Biochemist: The target is phospholipase A2 from a bird (Aves), with the sequence: MRNLLLAVLLACGNVLQLERMIRAATGRSALLSYSWYGCFCGIGGSGTPVDATDRCCQAHDCCYRRLREGGCSPLITPYRFSSSHGHSACSEYGPGSGSSTGPAPTCLCDTAVASCFASALRSYNNSYRFYLKLKCQGSKLQC

The starting nanobody, numbered sequentially, is: EVQLVESGGGVVQPGGSLRLSCVASRILSRYSIMAWYRQTPGNQRDWLATIISGSNTDYADSVKGRFTVSRDNAKNTVYLQMNSLRPEDTALYYCRDVTDDYWGQGTLVTVSS

Predicted starting complex, target first:
């Protein structure tokens, strides 16, 4: 179950790096706190986000969809980042490169959601943590 | 296909400011990742700044605090505000759509007395 859910979400992403980044920003396990939250966190997404945390997930889904529309080649390469005081910074160097090529696009989507989750912590609602997706009626992801 | 056109380059004295513009030929998705690079003769293009949707930005250490990237989706334009310019900032400046890997033609910035 754990690997199947994450594998579907990560055809173009890096689940271990995302987990570490979210943990650095929020102090919480992304798997336990965000994998089934609301209508947009985790696999798929439809309807209306239930709160600020769910809006973070909707934005992240849209960020990833845009990357998939441009191809997935940059996204299947692992990215590097560092964390300090809850803030994560994407490496501006590609793997094995000595020149600055800029941060990996996937890393930028992931830092954005990690920062978004941290900003929404005060409104995080445990009653949405294991949300039944049947309650998410409405349009599929709109970006 | 997207065409990117940079403008706003020119000659400025050290300590001065310039604002570069990058206009896209098609409406950019607000989730398109846009970036600025610069290149000096004989060198590779160096990354300077990246912007995604809204105010999510990142900067190279060499320009952090002096340069600001922003976007105006209504005008389909990305900006680079460059303050406290130094002679070392003299370069050809490029706008890039990182998501689809399109580059502009560049705009020249010269910082000299």
């Amino acid at each position: 179950m754990r690997n199947l859910l994450l594998a579907v979400l990560l055809a173009c992403g890096n689940v271990l790096q995302l987990e570490r980044m979210i943990r650095a920003a929020t102090g919480r396990s992304a798997l336990l706190s965000y994998s089934w939250y609301g209508c947009f966190c985790g696999i798929g997404g439809s309807g209306t986000p239930v709160d600020a945390t769910d809006r973070c997930c909707q934005a992240h889904d849209c960020c990833y969809r845009r990357l998939r529309e441009g191809g997935c080649s940059p996204l299947i390469t692992p990215y590097r980042f560092s964390s300090s005081h809850g803030h994560s910074a994407c490496s501006e160097y590609g793997p094995g490169s000595g020149s600055s090529t800029g941060p990996a696009p996937t890393c930028l989507c992931d830092t954005a959601v990690a920062s978004c989750f941290a900003s929404a912590l005060r409104s995080y609602n445990n009653s949405y943590r294991f949300y039944l997706k049947l309650k998410c009626q409405g349009s599929k992801l709109q970006c | 296909e997207v065409q990117l056109v940079e403008s706003g380059g020119g000659v400025v004295q050290p300590g001065g400011s310039l604002r570069l513009s990058c206009v896209a030929s098609r409406i950019l998705s607000r989730y398109s990742i846009m970036a600025w690079y610069r290149q000096t003769p004989g060198n590779q293009r160096d990354w300077l700044a990246t912007i995604i949707s809204g105010s999510n930005t990142d900067y190279a250490d060499s320009v952090k605090g002096r340069f600001t990237v922003s976007r105006d989706n209504a005008k389909n334009t990305v900006y680079l505000q460059m303050n406290s310019l130094r002679p070392e900032d003299t370069a050809l400046y490029y706008c890039r759509d990182v998501t689809d890997d399109y580059w502009g033609q560049g705009t020249l910035v010269t910082v000299s007395s």

Structural biologist: All structures and binding effects here are inferred by computation, not measured.

Biochemist: What does p.Tyr31Phe/p.Thr50Lys do, in the binder's CDR1 and CDR2?

Structural biologist: Computed binding goes down sharply, and no reliable pose emerges. Originally, Tyr31 lies against target Ala59, Cys62, Cys63, Arg66 and Cys143, and Thr50 against target Leu108. A charged lysine may suit that leucine poorly, but the substitutions are not separated.

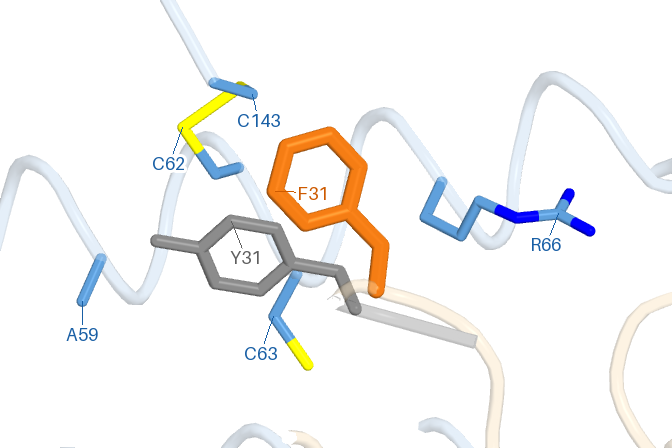
p.Tyr31Phe overlaid on the earlier pose near target Cys62, Cys63 and Arg66, with the old side chain gray, the new orange and the target blue. In every panel, a dashed line is a polar contact in that particular model; a bond that most other predictions lack is treated as absent in the text.

Biochemist: And p.Ser29Lys/p.Ile33Leu, both in CDR1?

Structural biologist: It is strongly disfavored by the calculation, again without a dependable pose. Ser29 only grazes target Arg66, which might repel a lysine. Leucine's different branching could also disturb the fit Ile33 has with target Pro105 and Leu108.

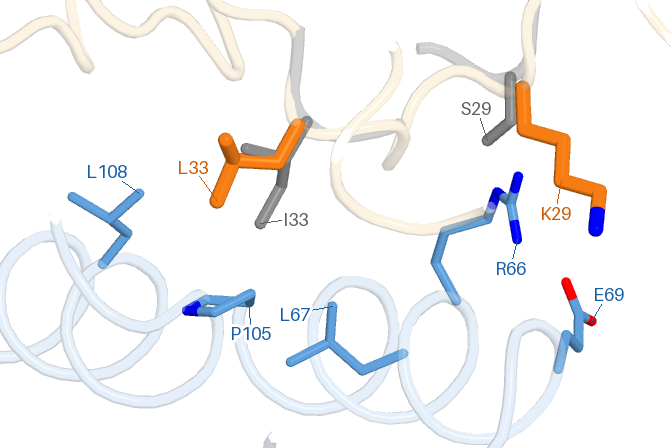
p.Ser29Lys/p.Ile33Leu overlaid on the earlier pose, with target Arg66, Pro105 and Leu108.

Biochemist: What about p.Ser29Glu with, in CDR2, p.Asp58His?

Structural biologist: Computed binding goes up, making this the current lead. Glu29 forms a salt bridge with target Arg66, though it sits near the like-charged target Glu69. His58 rests on target Leu108, which the aspartate hardly reached, while Ile33 loses that contact. Either substitution could supply the gain.

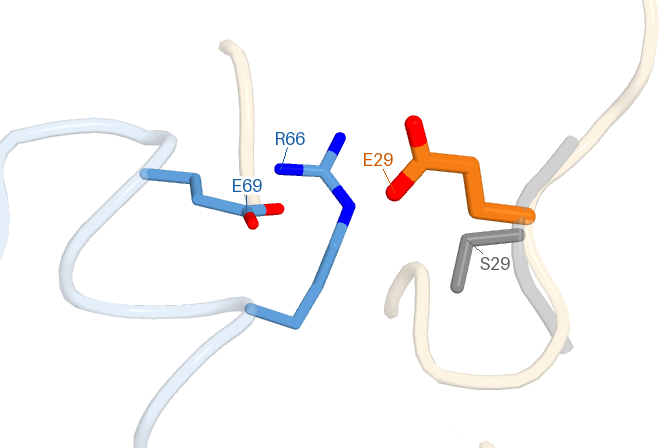
p.Ser29Glu beside target Arg66 and Glu69.

Biochemist: How does p.Ser32Gly/p.Thr99Glu fare, in CDR1 and CDR3?

Structural biologist: It is expected to hurt. Glycine gives up the hydrogen bond from Ser32 to target Arg66. Glu99 keeps threonine's packing on target Arg66 and Leu67, and both it and binder Asp97 gain salt bridges to the arginine, but Glu29 loses its own. The acids may simply compete for one partner.

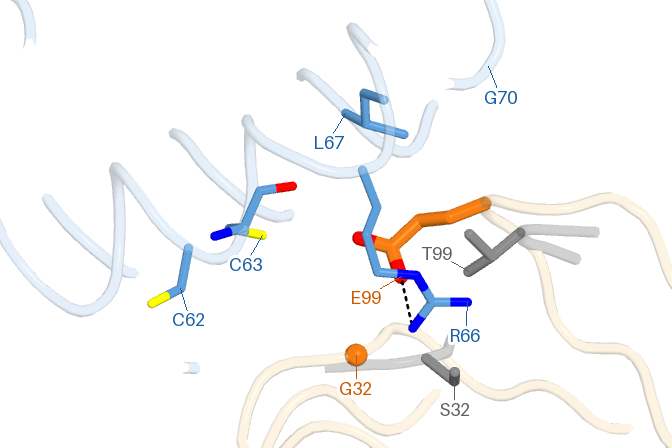
p.Ser32Gly/p.Thr99Glu with target Arg66 and Leu67.

Biochemist: And p.Ser32Asn with p.Ile52Tyr in CDR2?

Structural biologist: That design is predicted to bind more weakly. Asn32 preserves the hydrogen bond to target Arg66. Tyr52 leaves isoleucine's partner, target Leu108, for target Cys63 and Ala112, so the ring may be too bulky for the original seat.

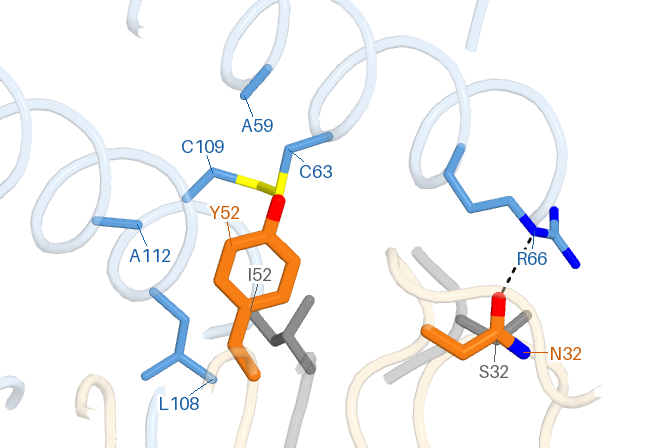
p.Ser32Asn/p.Ile52Tyr with target Cys63, Arg66, Leu108 and Ala112.

Biochemist: What happens with p.Tyr31Glu and, in CDR3, p.Asp100Trp?

Structural biologist: Computed binding goes down. Of tyrosine's broad patch on the target, Glu31 retains only Ala59. Trp100 trades the salt bridge to target Arg66 for packing on target Glu69 and Gly70, and Ser32 loses its hydrogen bond. Releasing the arginine from several sides probably costs more than tryptophan returns.

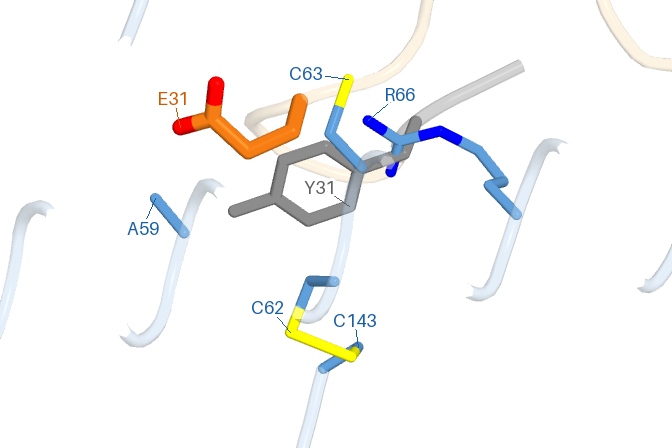
p.Tyr31Glu with target Ala59, Cys62, Cys63 and Arg66.

Biochemist: How about p.Tyr31Met/p.Ile52Val?

Structural biologist: The calculation disfavors it. Met31 still covers target Ala59, Cys62 and Cys63 but misses Arg66 and Cys143, perhaps because a flexible chain lacks a ring's flat face. The smaller Val52 stays on target Leu108.

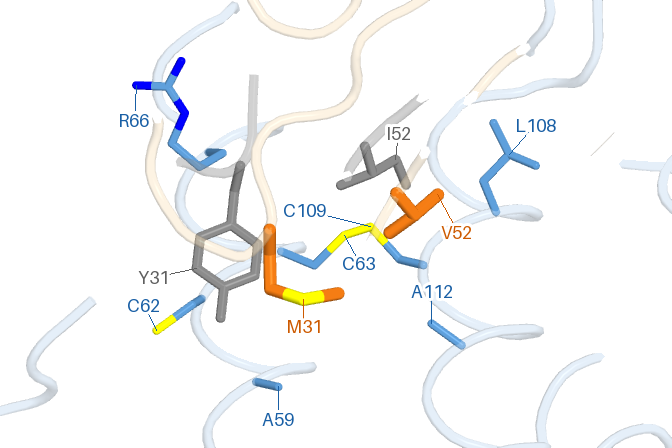
p.Tyr31Met/p.Ile52Val with target Cys62, Cys63, Arg66 and Leu108.

Biochemist: And p.Ile52Leu/p.Asn56Ile, both in CDR2?

Structural biologist: This is predicted to bind more tightly and becomes the current lead, retaining Glu29 and His58. Leu52 keeps target Leu108 and adds Cys63, while Ile56 settles on target Ala112, which asparagine only brushed. Binder Ile33 regains Leu108, and Thr50 shifts from there to target Pro103, joined by His58. Together, the aliphatic side chains seem to match this nonpolar helical surface.

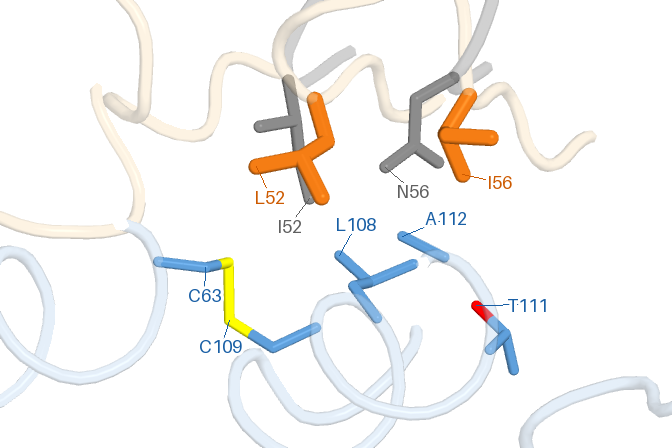
p.Ile52Leu/p.Asn56Ile with target Cys63, Leu108 and Ala112.

Biochemist: What does p.Thr50Phe/p.His58Gln do?

Structural biologist: Computed binding goes down. Phe50 extends from target Pro103 to Gly102 and Leu108. Gln58 hydrogen-bonds to the backbone of target Cys90 and touches Ala89, but abandons histidine's contacts with Pro103 and Leu108. That lost packing may matter, or phenylalanine may crowd the site.

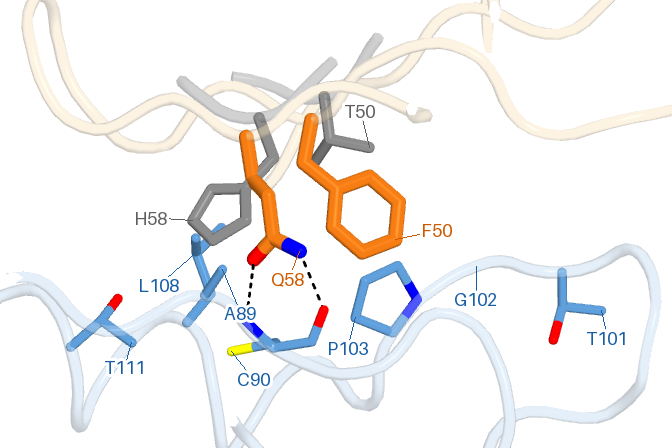
p.Thr50Phe/p.His58Gln with target Cys90, Pro103 and Leu108.

Biochemist: And p.Tyr31Leu/p.Ile33Val?

Structural biologist: It is expected to hurt badly. Leu31 holds target Cys62 and Arg66 but loses Ala59 and Cys63. Val33 drops target Leu108 and scarcely reaches Pro105, and Thr50 and His58 both leave target Pro103. Shrinking both side chains probably leaves the interface underfilled.

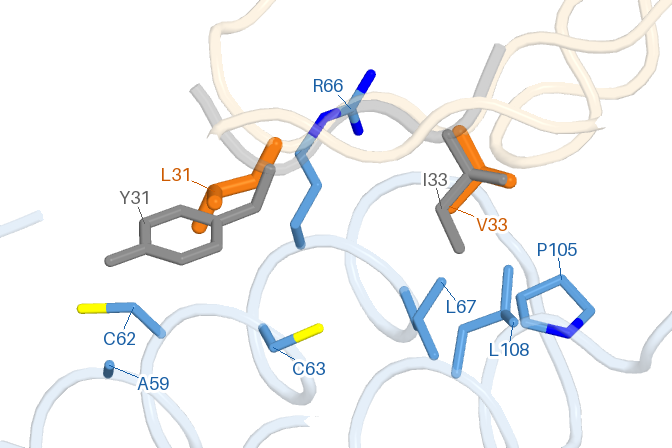
p.Tyr31Leu/p.Ile33Val with target Cys62, Arg66, Pro105 and Leu108.

Biochemist: What about p.Tyr31Phe/p.Thr50Ile?

Structural biologist: Computed binding is essentially unchanged, so the current lead stays. Phe31 keeps tyrosine's contacts, suggesting the hydroxyl is dispensable. Ile50 adds target Leu108 to Pro103, while His58 loses Pro103. In hindsight, lysine is the likelier problem in p.Tyr31Phe/p.Thr50Lys.

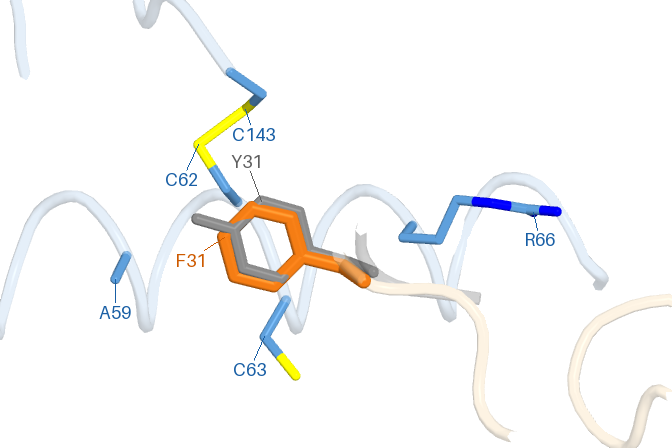
p.Tyr31Phe with target Ala59, Cys62, Cys63 and Arg66.

Biochemist: How does p.Ile56Leu/p.Thr99Ser fare?

Structural biologist: It is predicted to bind much more weakly. Leu56 still meets target Ala112 and Ser99 still meets target Arg66, so their own contacts don't explain it. Elsewhere, Tyr31 loses target Cys63 and Arg66 and gains Cys143, which may reflect a shifted fit.

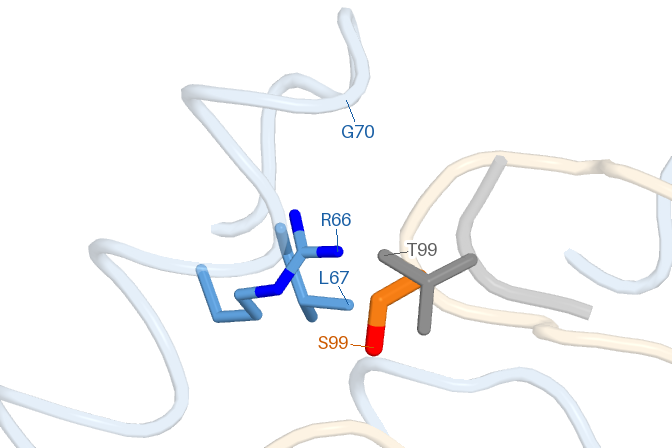
p.Thr99Ser with target Arg66, Leu67 and Gly70.

Biochemist: And p.Arg30Lys/p.Arg96Ile, in CDR1 and CDR3?

Structural biologist: Computed binding goes down steeply. The arginines only skim target Cys143 and Thr101, respectively, and neither replacement makes a lasting contact. Tyr31 and Ser32 both release target Arg66, although binder Asp97 gains a salt bridge to it. One or both arginines may support the binder's loop shapes.

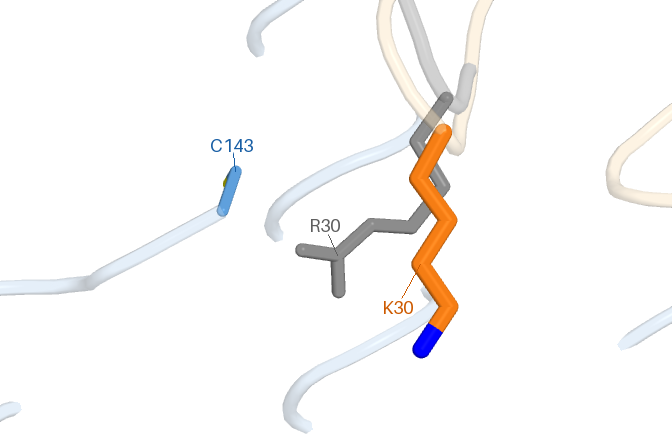
p.Arg30Lys near target Cys143.

Biochemist: What does p.Leu52Phe/p.His58Met do?

Structural biologist: The calculation strongly disfavors it and yields no trustworthy pose. In the current lead, Leu52 spans target Cys63 and Leu108, and His58 lies on target Cys90, Pro103 and Leu108. Reshaping two neighbors of Leu108 may spoil that fit.

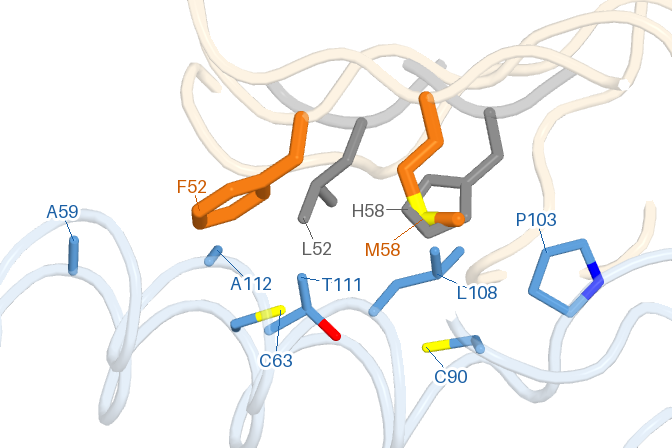
p.Leu52Phe/p.His58Met with target Cys63, Cys90, Pro103 and Leu108.

Biochemist: And p.Arg30Ser/p.Ile56Lys?

Structural biologist: Computed binding goes down a long way. Ser30 loses arginine's faint touch on target Cys143, and Lys56 gives up target Ala112, a nonpolar spot with little to offer a charge. Thr50 and His58 also leave target Pro103. Either substitution could be responsible.

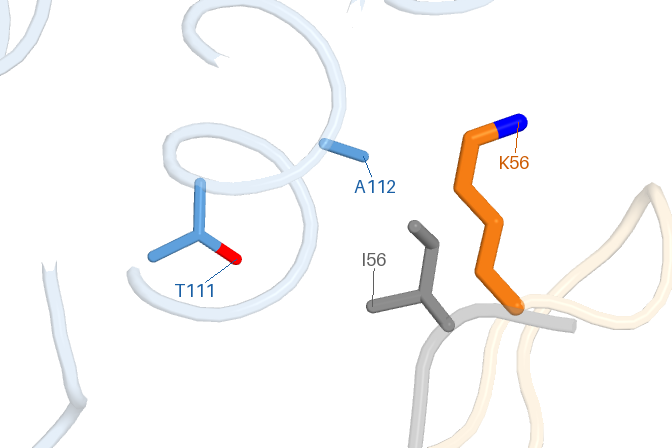
p.Ile56Lys near target Thr111 and Ala112.

Biochemist: How about p.Leu52Phe/p.His58Trp?

Structural biologist: It is expected to hurt greatly. Phe52 keeps target Cys63 but loses Leu108, the contact Tyr52 also lacked. Trp58 stays on Leu108 and hydrogen-bonds to target Thr111, yet forfeits Cys90 and Pro103. These larger rings probably fit poorly.

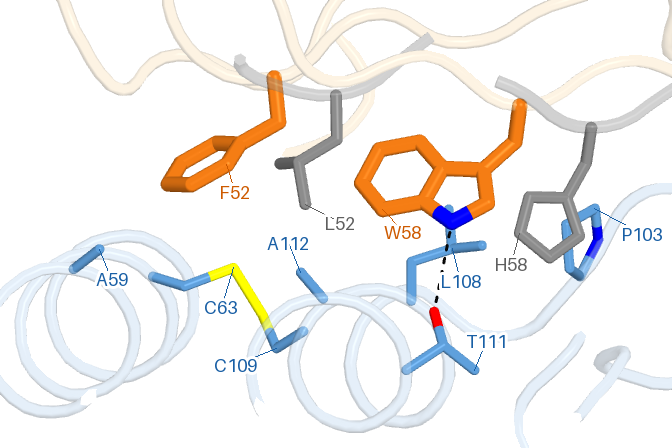
p.Leu52Phe/p.His58Trp with target Cys63, Leu108 and Thr111.

Biochemist: And p.Ile56Leu/p.Thr99Asp?

Structural biologist: Predicted binding goes down drastically, with no credible pose to show what replaces Ile56 on target Ala112 or Thr99 on target Arg66. Both designs containing Leu56 fare badly, but both also replace Thr99, so the cause stays open.

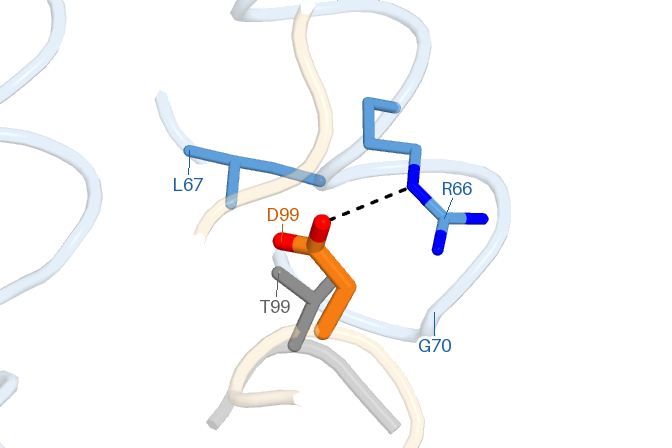
p.Thr99Asp with target Arg66, Leu67 and Gly70.

Biochemist: What about p.Glu29Ser with, in CDR2, p.Thr57Ile?

Structural biologist: It is favored by the calculation and becomes the current lead. Restoring Ser29 sacrifices the salt bridge to target Arg66 but removes the like charge beside target Glu69. Neither threonine nor isoleucine at binder position 57 contacts the target steadily, so any effect there is probably indirect. Glu29 appears unnecessary, hinting that His58 drove the earlier gain.

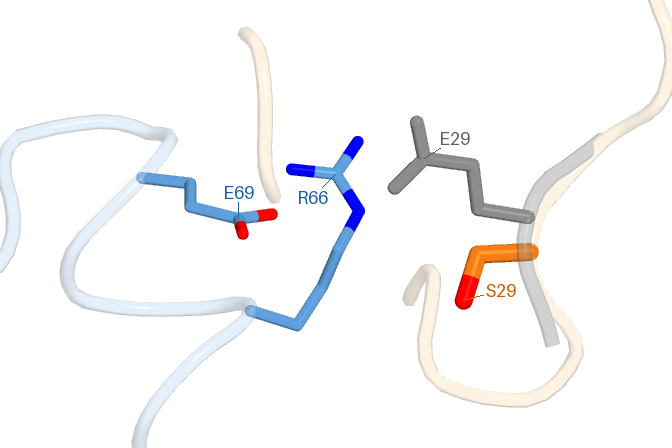
p.Glu29Ser beside target Arg66 and Glu69.

Biochemist: Which design is best overall?

Structural biologist: That last one, carrying p.Ile52Leu/p.Asn56Ile/p.Thr57Ile/p.Asp58His. It is predicted to bind far more tightly than the start, with a confidently modelled interface. Its sequence is: EVQLVESGGGVVQPGGSLRLSCVASRILSRYSIMAWYRQTPGNQRDWLATILSGSIIHYADSVKGRFTVSRDNAKNTVYLQMNSLRPEDTALYYCRDVTDDYWGQGTLVTVSS

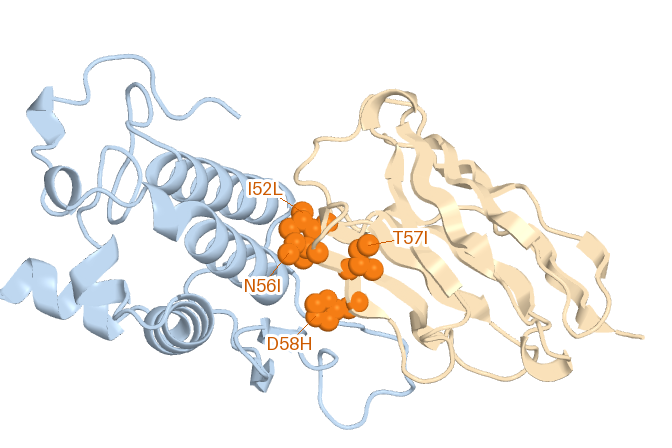
The final complex, with the target pale blue, the binder pale orange and side chains differing from the start as orange spheres.

Biochemist: So what does this target want from a binder?

Structural biologist: The predictions favor an aromatic ring at binder position 31, covering target Ala59, Cys62, Cys63 and Arg66. That arginine also takes a hydrogen bond from Ser32, packing from Thr99 and a salt bridge from Asp100, and extra acids bring no clear benefit.

Around target Pro105, Leu108 and Ala112, they favor medium-sized aliphatic side chains: the binder's Ile33, Leu52 and Ile56. Beside these, Thr50 meets target Pro103, and His58 spans target Cys90, Pro103 and Leu108, hydrogen-bonding to the Cys90 backbone. In the framework, Trp47 lies along the target loop from Ser100 to Pro103, and Tyr37 hydrogen-bonds to the backbone of target Thr101.

The calculation disfavors designs with nonaromatic residues at binder position 31, rings at 52, lysine at 29, 50 or 56, or replacements for Arg30, Arg96 or Thr99. Since every substitution came paired with another, these preferences remain inferences.